# Designing a minibinder against LptC, one round at a time

The surface the binder covers on LptC, the lipopolysaccharide export protein from Pasteurellaceae, is a β-strand lined with greasy and aromatic side chains, with charged loops nearby. Structures and outcomes here all come from a prediction model's interface assessment; no experiment has confirmed any of them.

Target, LptC: MALSDKIEHYTVNEQTLFTAPLVYLYPTTSNEKEQNPNQNVDFFSTQNWKLSANQARLTKDQILYLEGNVVVQSLTSDSRLQRIETESAVVNLKTQDMTSETQVKIKGKNFSSTGLKLVGNLRQQVATLKEQVKTYYEVSKQ

Starting minibinder, 69 residues: SERPEEISSEYGLFSIFMDKDGKIVAAIGENMDDEIREFLEKYGKIPEEEKEKFAKEFVEFLKKKKESQ

This is the structural model for those sequences.
Amino acid sequence: MALSDKIEHYTVNEQTLFTAPLVYLYPTTSNEKEQNPNQNVDFFSTQNWKLSANQARLTKDQILYLEGNVVVQSLTSDSRLQRIETESAVVNLKTQDMTSETQVKIKGKNFSSTGLKLVGNLRQQVATLKEQVKTYYEVSKQ
Amino acid sequence: SERPEEISSEYGLFSIFMDKDGKIVAAIGENMDDEIREFLEKYGKIPEEEKEKFAKEFVEFLKKKKESQ
């Protein structure tokens, strides 16, 4: 019998299980050997993200498997990529690469899109749907 | 090391990820809210030798947060 709200950490398996997780991804520069104020990459790394799901499994290699009501929400106002919804996703926490093999809904600043099989990167705000893609453009903003 | 700081408490399980310089780059938790996010954002770089101190401060913060409810 397992308690649904209790998670045991197993160092042998090196996986951590979360129930109803909430995840914050912060802007980061993974290497600061060079002068940081003049880095053009920092200005692309200002994006903050909030992720939620019914369950998550975290590996030692910082791969996060999300299952059930997966929502990825930008915390930066006026971002190009604002929200991603799906039922199953994999996120690499080091690179912020994201994939999904199920149906995906994407809301952007001036568009929304649906389809199957997402490949994207949250830090760079890019997302590609591979199959059954339908995109709706919004022209109401002046 | 890039191994996350894992913190188990009566408030749930948290995993706090830091880059090689000790800067927090991600946080996962079962009972995460805006107060906890804001607490974590107060930290700059956390050297390896201070990670245990950080974990103890985080647990103490969670305790005080519960006691103020």
């Amino acid at each position: 019998m397992a308690l649904s709200d209790k998670i045991e950490h197993y160092t042998v398996n090196e996986q951590t299980l979360f129930t109803a997780p909430l995840v914050y991804l912060y802007p980061t520069t993974s290497n600061e050997k060079e002068q940081n104020p003049n880095q053009n990459v920092d200005f692309f790394s200002t994006q903050n993200w909030k992720l939620s799901a019914n369950q998550a499994r975290l590996t030692k290699d910082q791969i996060l498997y999300l299952e059930g009501n997966v929502v990825v929400q930008s915390l930066t106002s006026d971002s190009r990529l604002q929200r991603i919804e799906t039922e199953s996703a994999v996120v690499n926490l080091k690179t912020q690469d994201m994939t999904s093999e199920t149906q995906v809904k994407i809301k952007g600043k001036n568009f929304s899109s649906t389809g199957l099989k997402l490949v994207g990167n949250l830090r760079q705000q890019v997302a590609t749907l591979k199959e059954q893609v339908k995109t709706y453009y919004e022209v109401s903003k002046q | 090391s890039e191994r996350p700081e894992e913190i188990s408490s009566e408030y749930g399980l948290f995993s706090i990820f830091m880059d090689k310089d000790g800067k927090i780059v991600a946080a996962i938790g079962e009972n995460m809210d805006d107060e906890i996010r804001e607490f974590l954002e107060k930290y700059g770089k956390i050297p390896e030798e201070e990670k245990e101190k950080f974990a103890k401060e985080f647990v103490e913060f969670l305790k005080k947060k519960k006691e103020s409810q």

The starting binder lays its own strand beside the target's. Binder Val25, Ala27 and Gly29 pair backbone to backbone with target Tyr26, Tyr24 and Leu22. Binder Ile28 sits among target Phe18, Val23, Leu58 and Leu64, while a helix covers the target's tyrosines. Each round tests mutations on the best design so far, the baseline.

## Round 1: serine 15 to methionine, alanine 26 to leucine, glutamate 30 to arginine, glutamate 41 to aspartate

Q: Ser15 and Ala26 touch the target only lightly. In a loop, Glu30 packs against target Phe18 and hydrogen-bonds to the backbone of Thr19; on the helix, Glu41 lies against target Tyr26. Can all four change?

A: The set underperforms the baseline in silico by a wide margin, and the baseline stays. The model finds no reliable placement for the variant, so there are no new contacts to read. Arginine's positive charge may sit poorly near target Lys6, but the four changes cannot be separated.

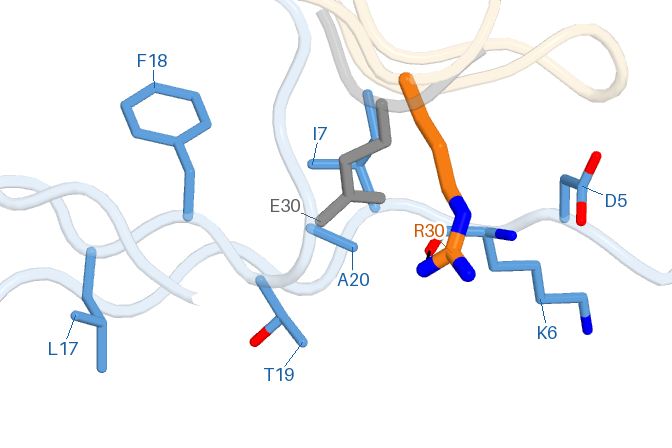
Glutamate 30 to arginine, old side chain gray and new one orange, with target residues including Lys6, Phe18 and Thr19 in blue. The close-ups each come from a single predicted structure, whose polar contacts are dashed; some don't hold up in repeat predictions, and the text doesn't count them.

## Round 2: glutamate 30 to threonine, isoleucine 36 to threonine

Q: What if position 30 becomes small and uncharged, while helix residue Ile36, which has no steady target contact, turns polar?

A: Computed binding goes up by a large step, and this design becomes the baseline. Thr30 gives up the packing on target Phe18 but keeps the hydrogen bond to Thr19's backbone. The pose shifts: Arg37 moves from target Tyr24 to Leu22, and Leu40 now packs on Tyr24 and makes a backbone hydrogen bond to Tyr26. The gain may owe more to this new pose than to either side chain alone.

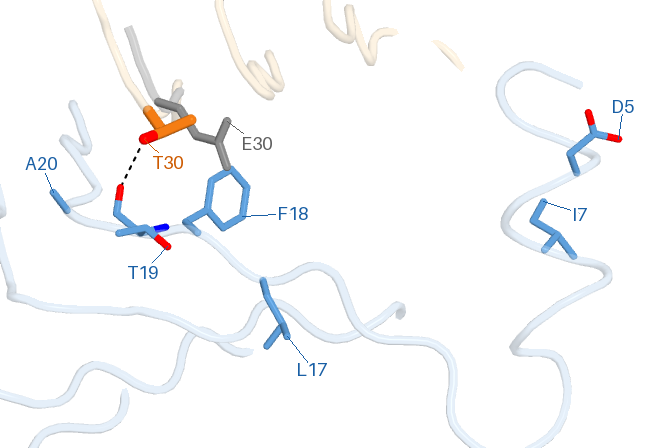
Glutamate 30 to threonine, beside target Phe18 and Thr19.

## Round 3: serine 15 to methionine, isoleucine 28 to lysine, glutamate 41 to lysine, lysine 51 to leucine

Q: In the new pose, Glu41 hydrogen-bonds to target Tyr24 and forms a salt bridge with target Lys50. Ile28 keeps its greasy surroundings, and Ser15 and Lys51 are only in light contact. How does this set fare?

A: Far below the baseline, which is kept. The predicted complex loses any dependable pose. A likely contributor is Lys28, which would bring a charge among target Phe18, Val23, Leu58 and Leu64, though its partners changed too.

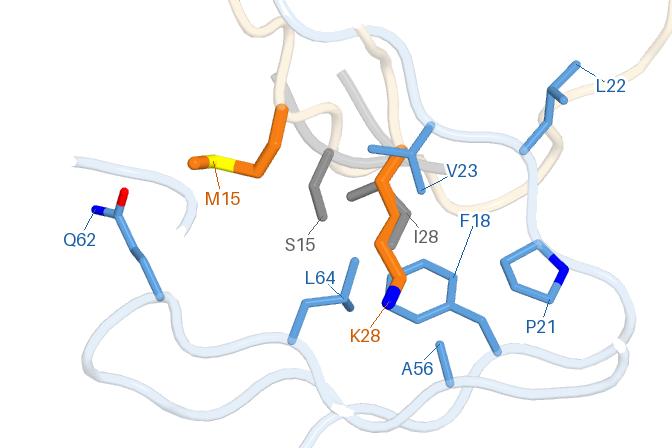
Isoleucine 28 to lysine and serine 15 to methionine, laid onto the baseline's pose near target Phe18, Val23 and Leu64.

## Round 4: glutamate 2 to arginine, serine 8 to arginine, aspartate 21 to lysine, isoleucine 28 to methionine

Q: Residues 2, 8 and 21 have no steady target contact. Can they turn positive while position 28 stays greasy?

A: They can, with no real change in computed binding, so the baseline stands. Arg8 gains a hydrogen bond to target Thr16 and packs on Leu58, and Lys21 grazes Thr29. Met28 trades target Leu64 for Leu93. Elsewhere, binder Glu48 loses its hydrogen bond to Thr29. Methionine is also greasy, which probably helps it fit here.

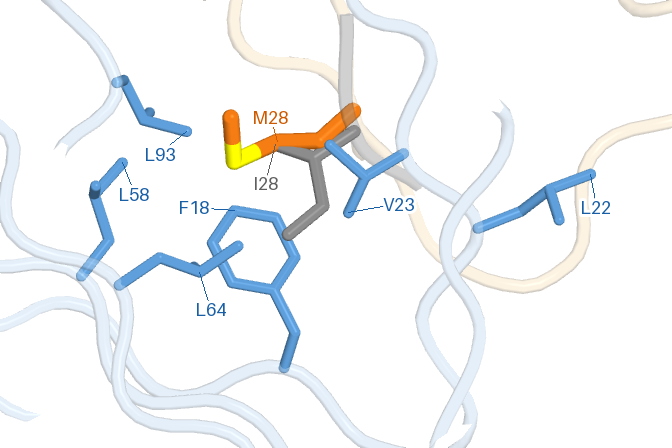
Isoleucine 28 to methionine, among target Phe18, Val23, Leu58, Leu64 and Leu93.

## Round 5: methionine 32 to tryptophan, glutamate 41 to aspartate

Q: Met32, in a loop, packs on target Leu22 and Tyr24. Does a larger aromatic do better there, alongside a shorter acid at 41?

A: This pair underperforms badly in silico, and the baseline holds. Trp32 keeps both contacts and even adds a hydrogen bond to Leu22's backbone. Asp41, however, swaps its contacts with target Tyr24 and Lys50 for a hydrogen bond to Gln47, perhaps because its side chain is shorter. The pose shifts as well, costing Thr30 its hydrogen bond and Leu40 its packing on Tyr24.

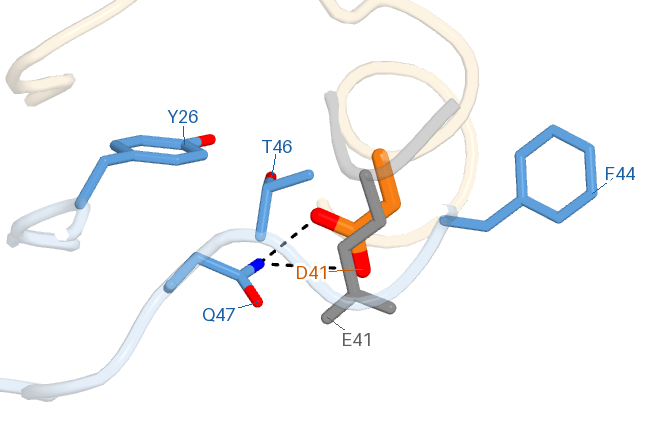
Glutamate 41 to aspartate, with the old binder laid onto the new pose near target Tyr26 and Gln47.

## Round 6: serine 15 to isoleucine, isoleucine 28 to valine

Q: Ser15 brushes target Phe18, and Ile28 is well packed. What happens when the first grows greasier and the second slightly smaller?

A: Computed binding goes down sharply, and the baseline is unchanged. The model offers no pose it trusts. Both replacements are greasy, and the contacts do not explain so large a drop.

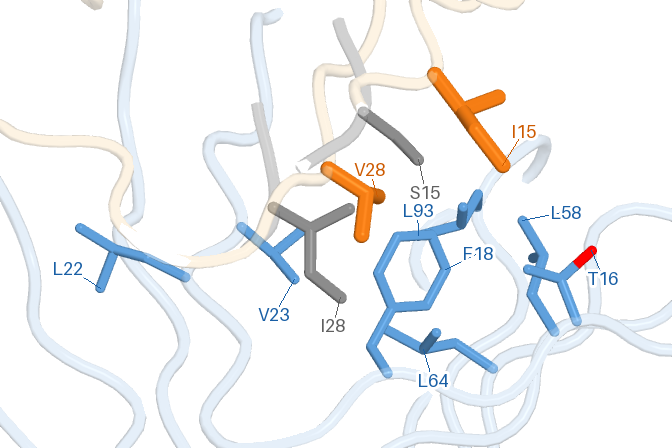
Serine 15 to isoleucine and isoleucine 28 to valine, near target Phe18, Val23, Leu58 and Leu64.

## Round 7: isoleucine 28 to valine, arginine 37 to isoleucine

Q: Here valine 28 returns with a different partner: Arg37, a helix residue packed on target Leu22, becomes greasy. Does that help?

A: No; the variant falls far short of the baseline, which remains. Val28 keeps target Phe18 and Val23 but loses Leu58 and Leu64, plausibly because it is smaller. Ile37 lands on Tyr24 instead of Leu22. In the shifted pose, Thr30 loses its hydrogen bond to Thr19, and Leu40 loses both its contacts, so valine cannot be singled out.

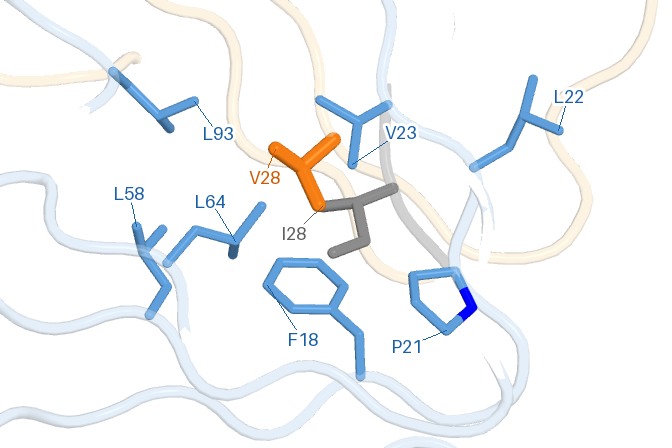
Isoleucine 28 to valine, near target Phe18, Val23, Leu58 and Leu64.

## Round 8: glycine 29 to tryptophan, threonine 30 to isoleucine, leucine 40 to phenylalanine, glycine 44 to histidine

Q: All four residues touch the target: Gly29 by strand pairing with Leu22, Thr30 through Thr19's backbone, Leu40 at Tyr24 and Tyr26, and Gly44 by a backbone hydrogen bond to Asn48. Is there room for bulk?

A: Apparently not in this combination, which ranks far below the baseline and is dropped. No credible pose emerges. One probable cost is that isoleucine's side chain cannot make the hydrogen bond threonine made.

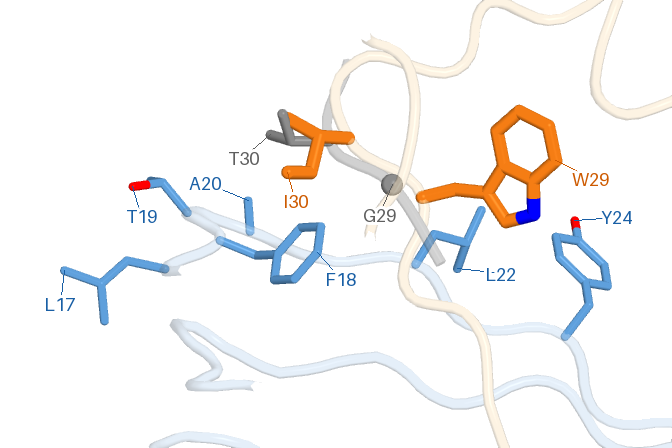
Glycine 29 to tryptophan and threonine 30 to isoleucine, laid onto the baseline's pose near target Thr19, Leu22 and Tyr24.

## Round 9: glutamate 6 to aspartate, valine 25 to proline, arginine 37 to isoleucine, glutamate 41 to lysine

Q: Val25 pairs with target Tyr26 through its backbone, and Glu41 holds target Tyr24 and Lys50. Glu6 has no steady contact. Can the interface absorb these changes?

A: Computed binding drops steeply, and the baseline carries on. Again the model cannot place the binder with confidence. Proline is generally a poor fit in a pairing strand, which may contribute, but Lys41 also puts a positive charge where a salt bridge to Lys50 had been.

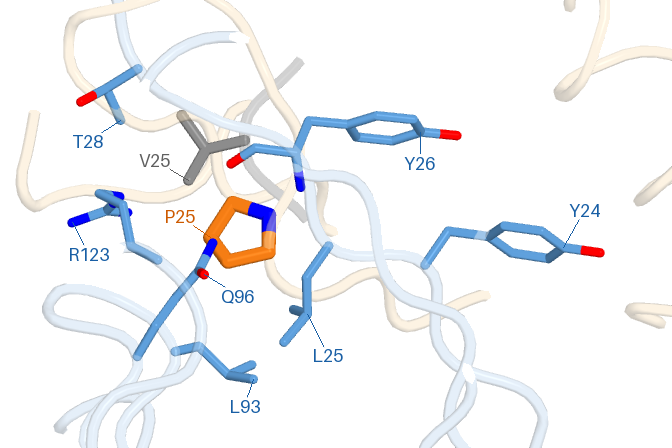
Valine 25 to proline, laid onto the baseline's pose near target Tyr24 and Tyr26.

## Round 10: leucine 13 to asparagine, isoleucine 16 to valine, isoleucine 28 to valine, serine 68 to alanine

Q: Leu13 only grazes target Phe18, and residues 16 and 68 have no steady contact. How does valine 28 behave in this company?

A: The variant roughly matches the baseline in silico, so nothing is carried forward. Asn13 still grazes Phe18. Val28 again keeps Phe18 and Val23 without Leu58 or Leu64, and the pose shifts. Losing those two contacts evidently need not sink a design.

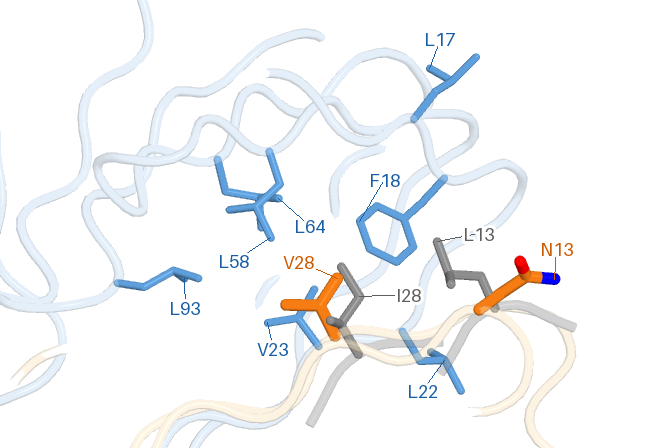
Isoleucine 28 to valine and leucine 13 to asparagine, near target Phe18, Val23, Leu58 and Leu64.

## Round 11: arginine 3 to proline, glutamate 6 to leucine, leucine 13 to asparagine, isoleucine 28 to valine

Q: Asparagine 13 and valine 28 appear again, now with changes in the first loop, where Arg3 grazes target Gln62. What does the new loop do?

A: This design plainly outperforms in silico and becomes the baseline. Pro3 packs on target Lys94 and Thr95. Leu6 packs on Gln62, Leu93 and Lys94 and makes a backbone hydrogen bond to Gln62, while Ala26 gains Leu93. A greasy residue at 6 probably suits Leu93, though the four mutations arrive together.

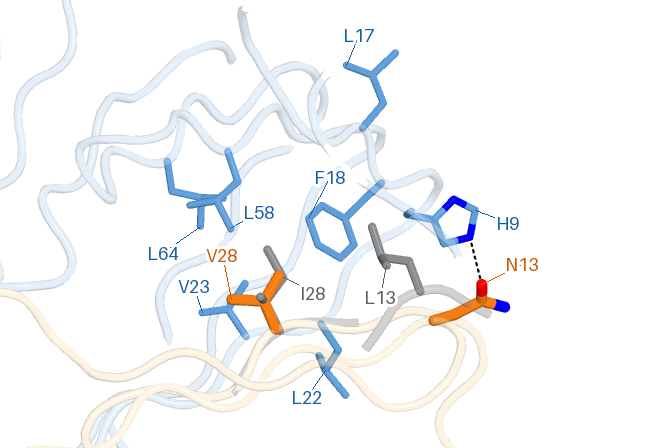
Isoleucine 28 to valine and leucine 13 to asparagine, near target Phe18, Val23 and Leu64.

## Round 12: asparagine 13 to glutamate, glycine 29 to aspartate

Q: Asn13 lightly touches target Phe18, and Gly29 pairs with Leu22. Can each take an acid?

A: The pair does far worse than the baseline, which stays in place. No pose is convincing enough to interpret. Both mutations add negative charge beside greasy target residues, a plausible but unproven cause.

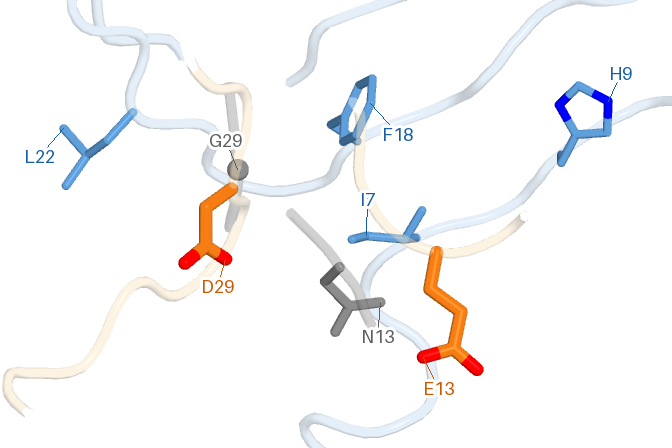
Glycine 29 to aspartate and asparagine 13 to glutamate, near target Ile7, Phe18 and Leu22.

## Round 13: phenylalanine 14 to valine, serine 15 to isoleucine, arginine 37 to isoleucine, phenylalanine 39 to tyrosine

Q: Isoleucine 15 and isoleucine 37 each come back in new company. Residues 14 and 39 have no steady target contact. Does the context matter?

A: It seems to: computed binding goes up clearly, and this is the new baseline. Ile15 packs on target Ile7 and Phe18, a match of greasy surfaces that may help. Ile37 stays on Leu22, as arginine did, and Val28 regains Leu64. Small losses come with this, as Leu6 leaves Gln62 and Ala26 leaves Leu93.

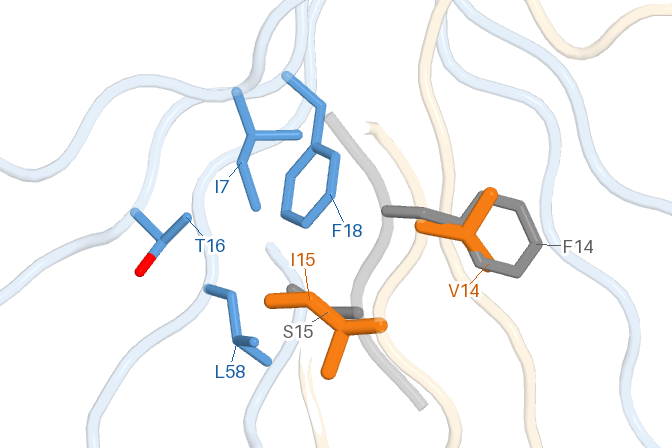
Serine 15 to isoleucine and phenylalanine 14 to valine, near target Ile7 and Phe18.

## Round 14: phenylalanine 17 to tryptophan, alanine 27 to aspartate, asparagine 31 to glutamate, leucine 40 to phenylalanine

Q: Phe17 packs on target Leu58, Gln62 and Leu93; Ala27 pairs with Tyr24; Asn31 hydrogen-bonds to Ser4's backbone and packs on Asp5. Leu40 still covers Tyr24. Can these be altered together?

A: The result is a large loss in silico, and the baseline survives. The model gives no firm pose. Glu31 would set a negative charge near target Asp5, one possible problem among four.

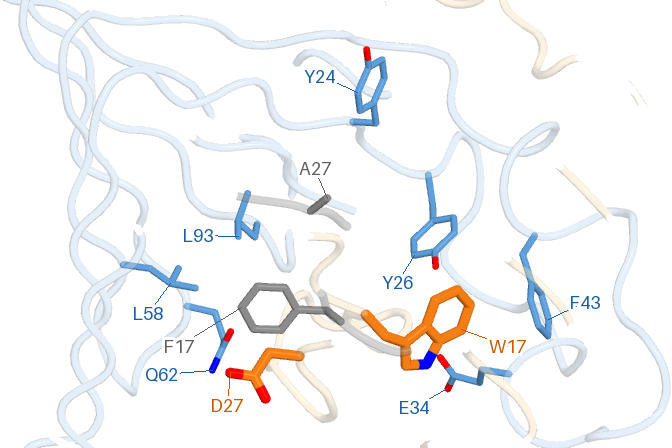
Phenylalanine 17 to tryptophan and alanine 27 to aspartate, near target Tyr24, Leu58, Gln62 and Leu93.

## Round 15: glutamate 5 to tryptophan, asparagine 13 to glutamate

Q: Glu5 lies near target Asp61, a pairing of like charges. Asn13 now grazes target Asp5 and Ile7. Does removing one acid and adding another pay off?

A: The variant underperforms by a large margin, leaving the baseline as it was. The binder's position is again unresolved. Glu13 may be repelled by Asp5, but tryptophan's part is unknown.

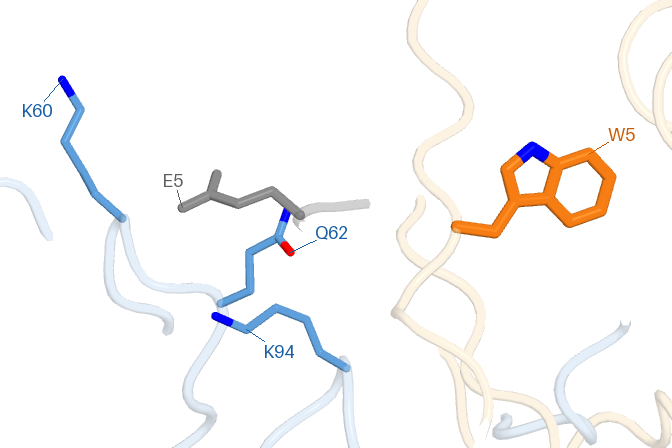
Glutamate 5 to tryptophan, laid onto the baseline's pose near target Lys60, Gln62 and Lys94.

## Round 16: glutamate 10 to asparagine, isoleucine 15 to threonine, phenylalanine 17 to leucine, threonine 30 to glutamate

Q: Glu10 packs on target Ile7 and hydrogen-bonds to His9. What if it changes along with three other contact residues?

A: Computed binding is about level, so the baseline is retained. Asn10 loses its contacts, Thr15 swaps Ile7 and Phe18 for Leu58, and Leu17 loses only Leu58. Glu30 keeps the hydrogen bond to Thr19's backbone and packs on Phe18 instead of Asp5 and Lys6. Gains and losses may simply offset.

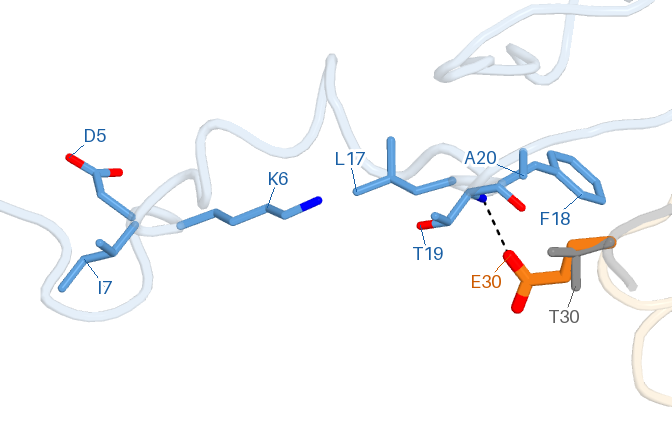
Threonine 30 to glutamate, near target Asp5, Lys6, Phe18 and Thr19.

## The best design

The best design is the one from round 13, and it far outperforms the starting binder in silico.

Best sequence: SEPPELISSEYGNVIIFMDKDGKIVAAVGTNMDDETIEYLEKYGKIPEEEKEKFAKEFVEFLKKKKESQ

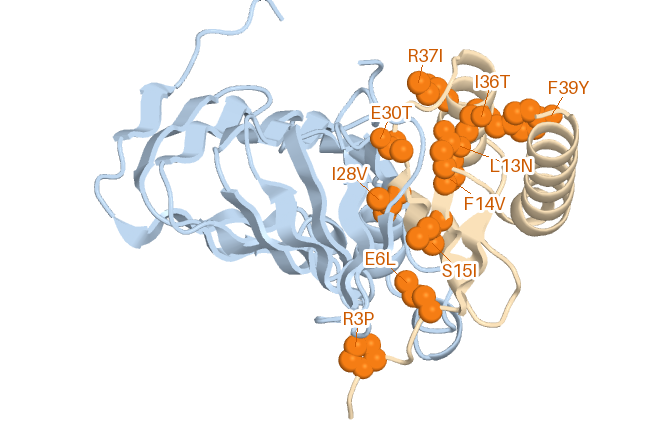
The whole complex, target pale blue and binder pale orange, with side chains that differ from the start as orange spheres.

## What this target wants from a binder

The predictions favor a binder strand that pairs cleanly with the target's. Positions 25, 27 and 29 do this through their backbones, and every set that put proline, aspartate or tryptophan there fell far behind.

Position 28 calls for a greasy side chain facing target Phe18 and Val23. Isoleucine, methionine and valine can all serve, though valine's fortunes vary with its partners; the one set with lysine failed. Position 17 also looks greasy: phenylalanine works and leucine is tolerated in a mixed set. Leucine at 6 and isoleucine at 15 appear in improved designs, but isoleucine 15 also appears in a poor one.

Position 30 favors a side chain that can hydrogen-bond to Thr19's backbone, as threonine and glutamate do. On the helix, glutamate 41 reaches target Tyr24 and Lys50, and every set replacing it with aspartate or lysine did much worse. Leucine 40 is likewise best kept, since both sets with phenylalanine failed.

What to avoid, on this evidence, is charge among the greasy residues, extra acid at 13 or 31 near target Asp5, and bulk on the pairing strand. Most of these mutations were tested in groups, so they are leads to test singly, not settled rules.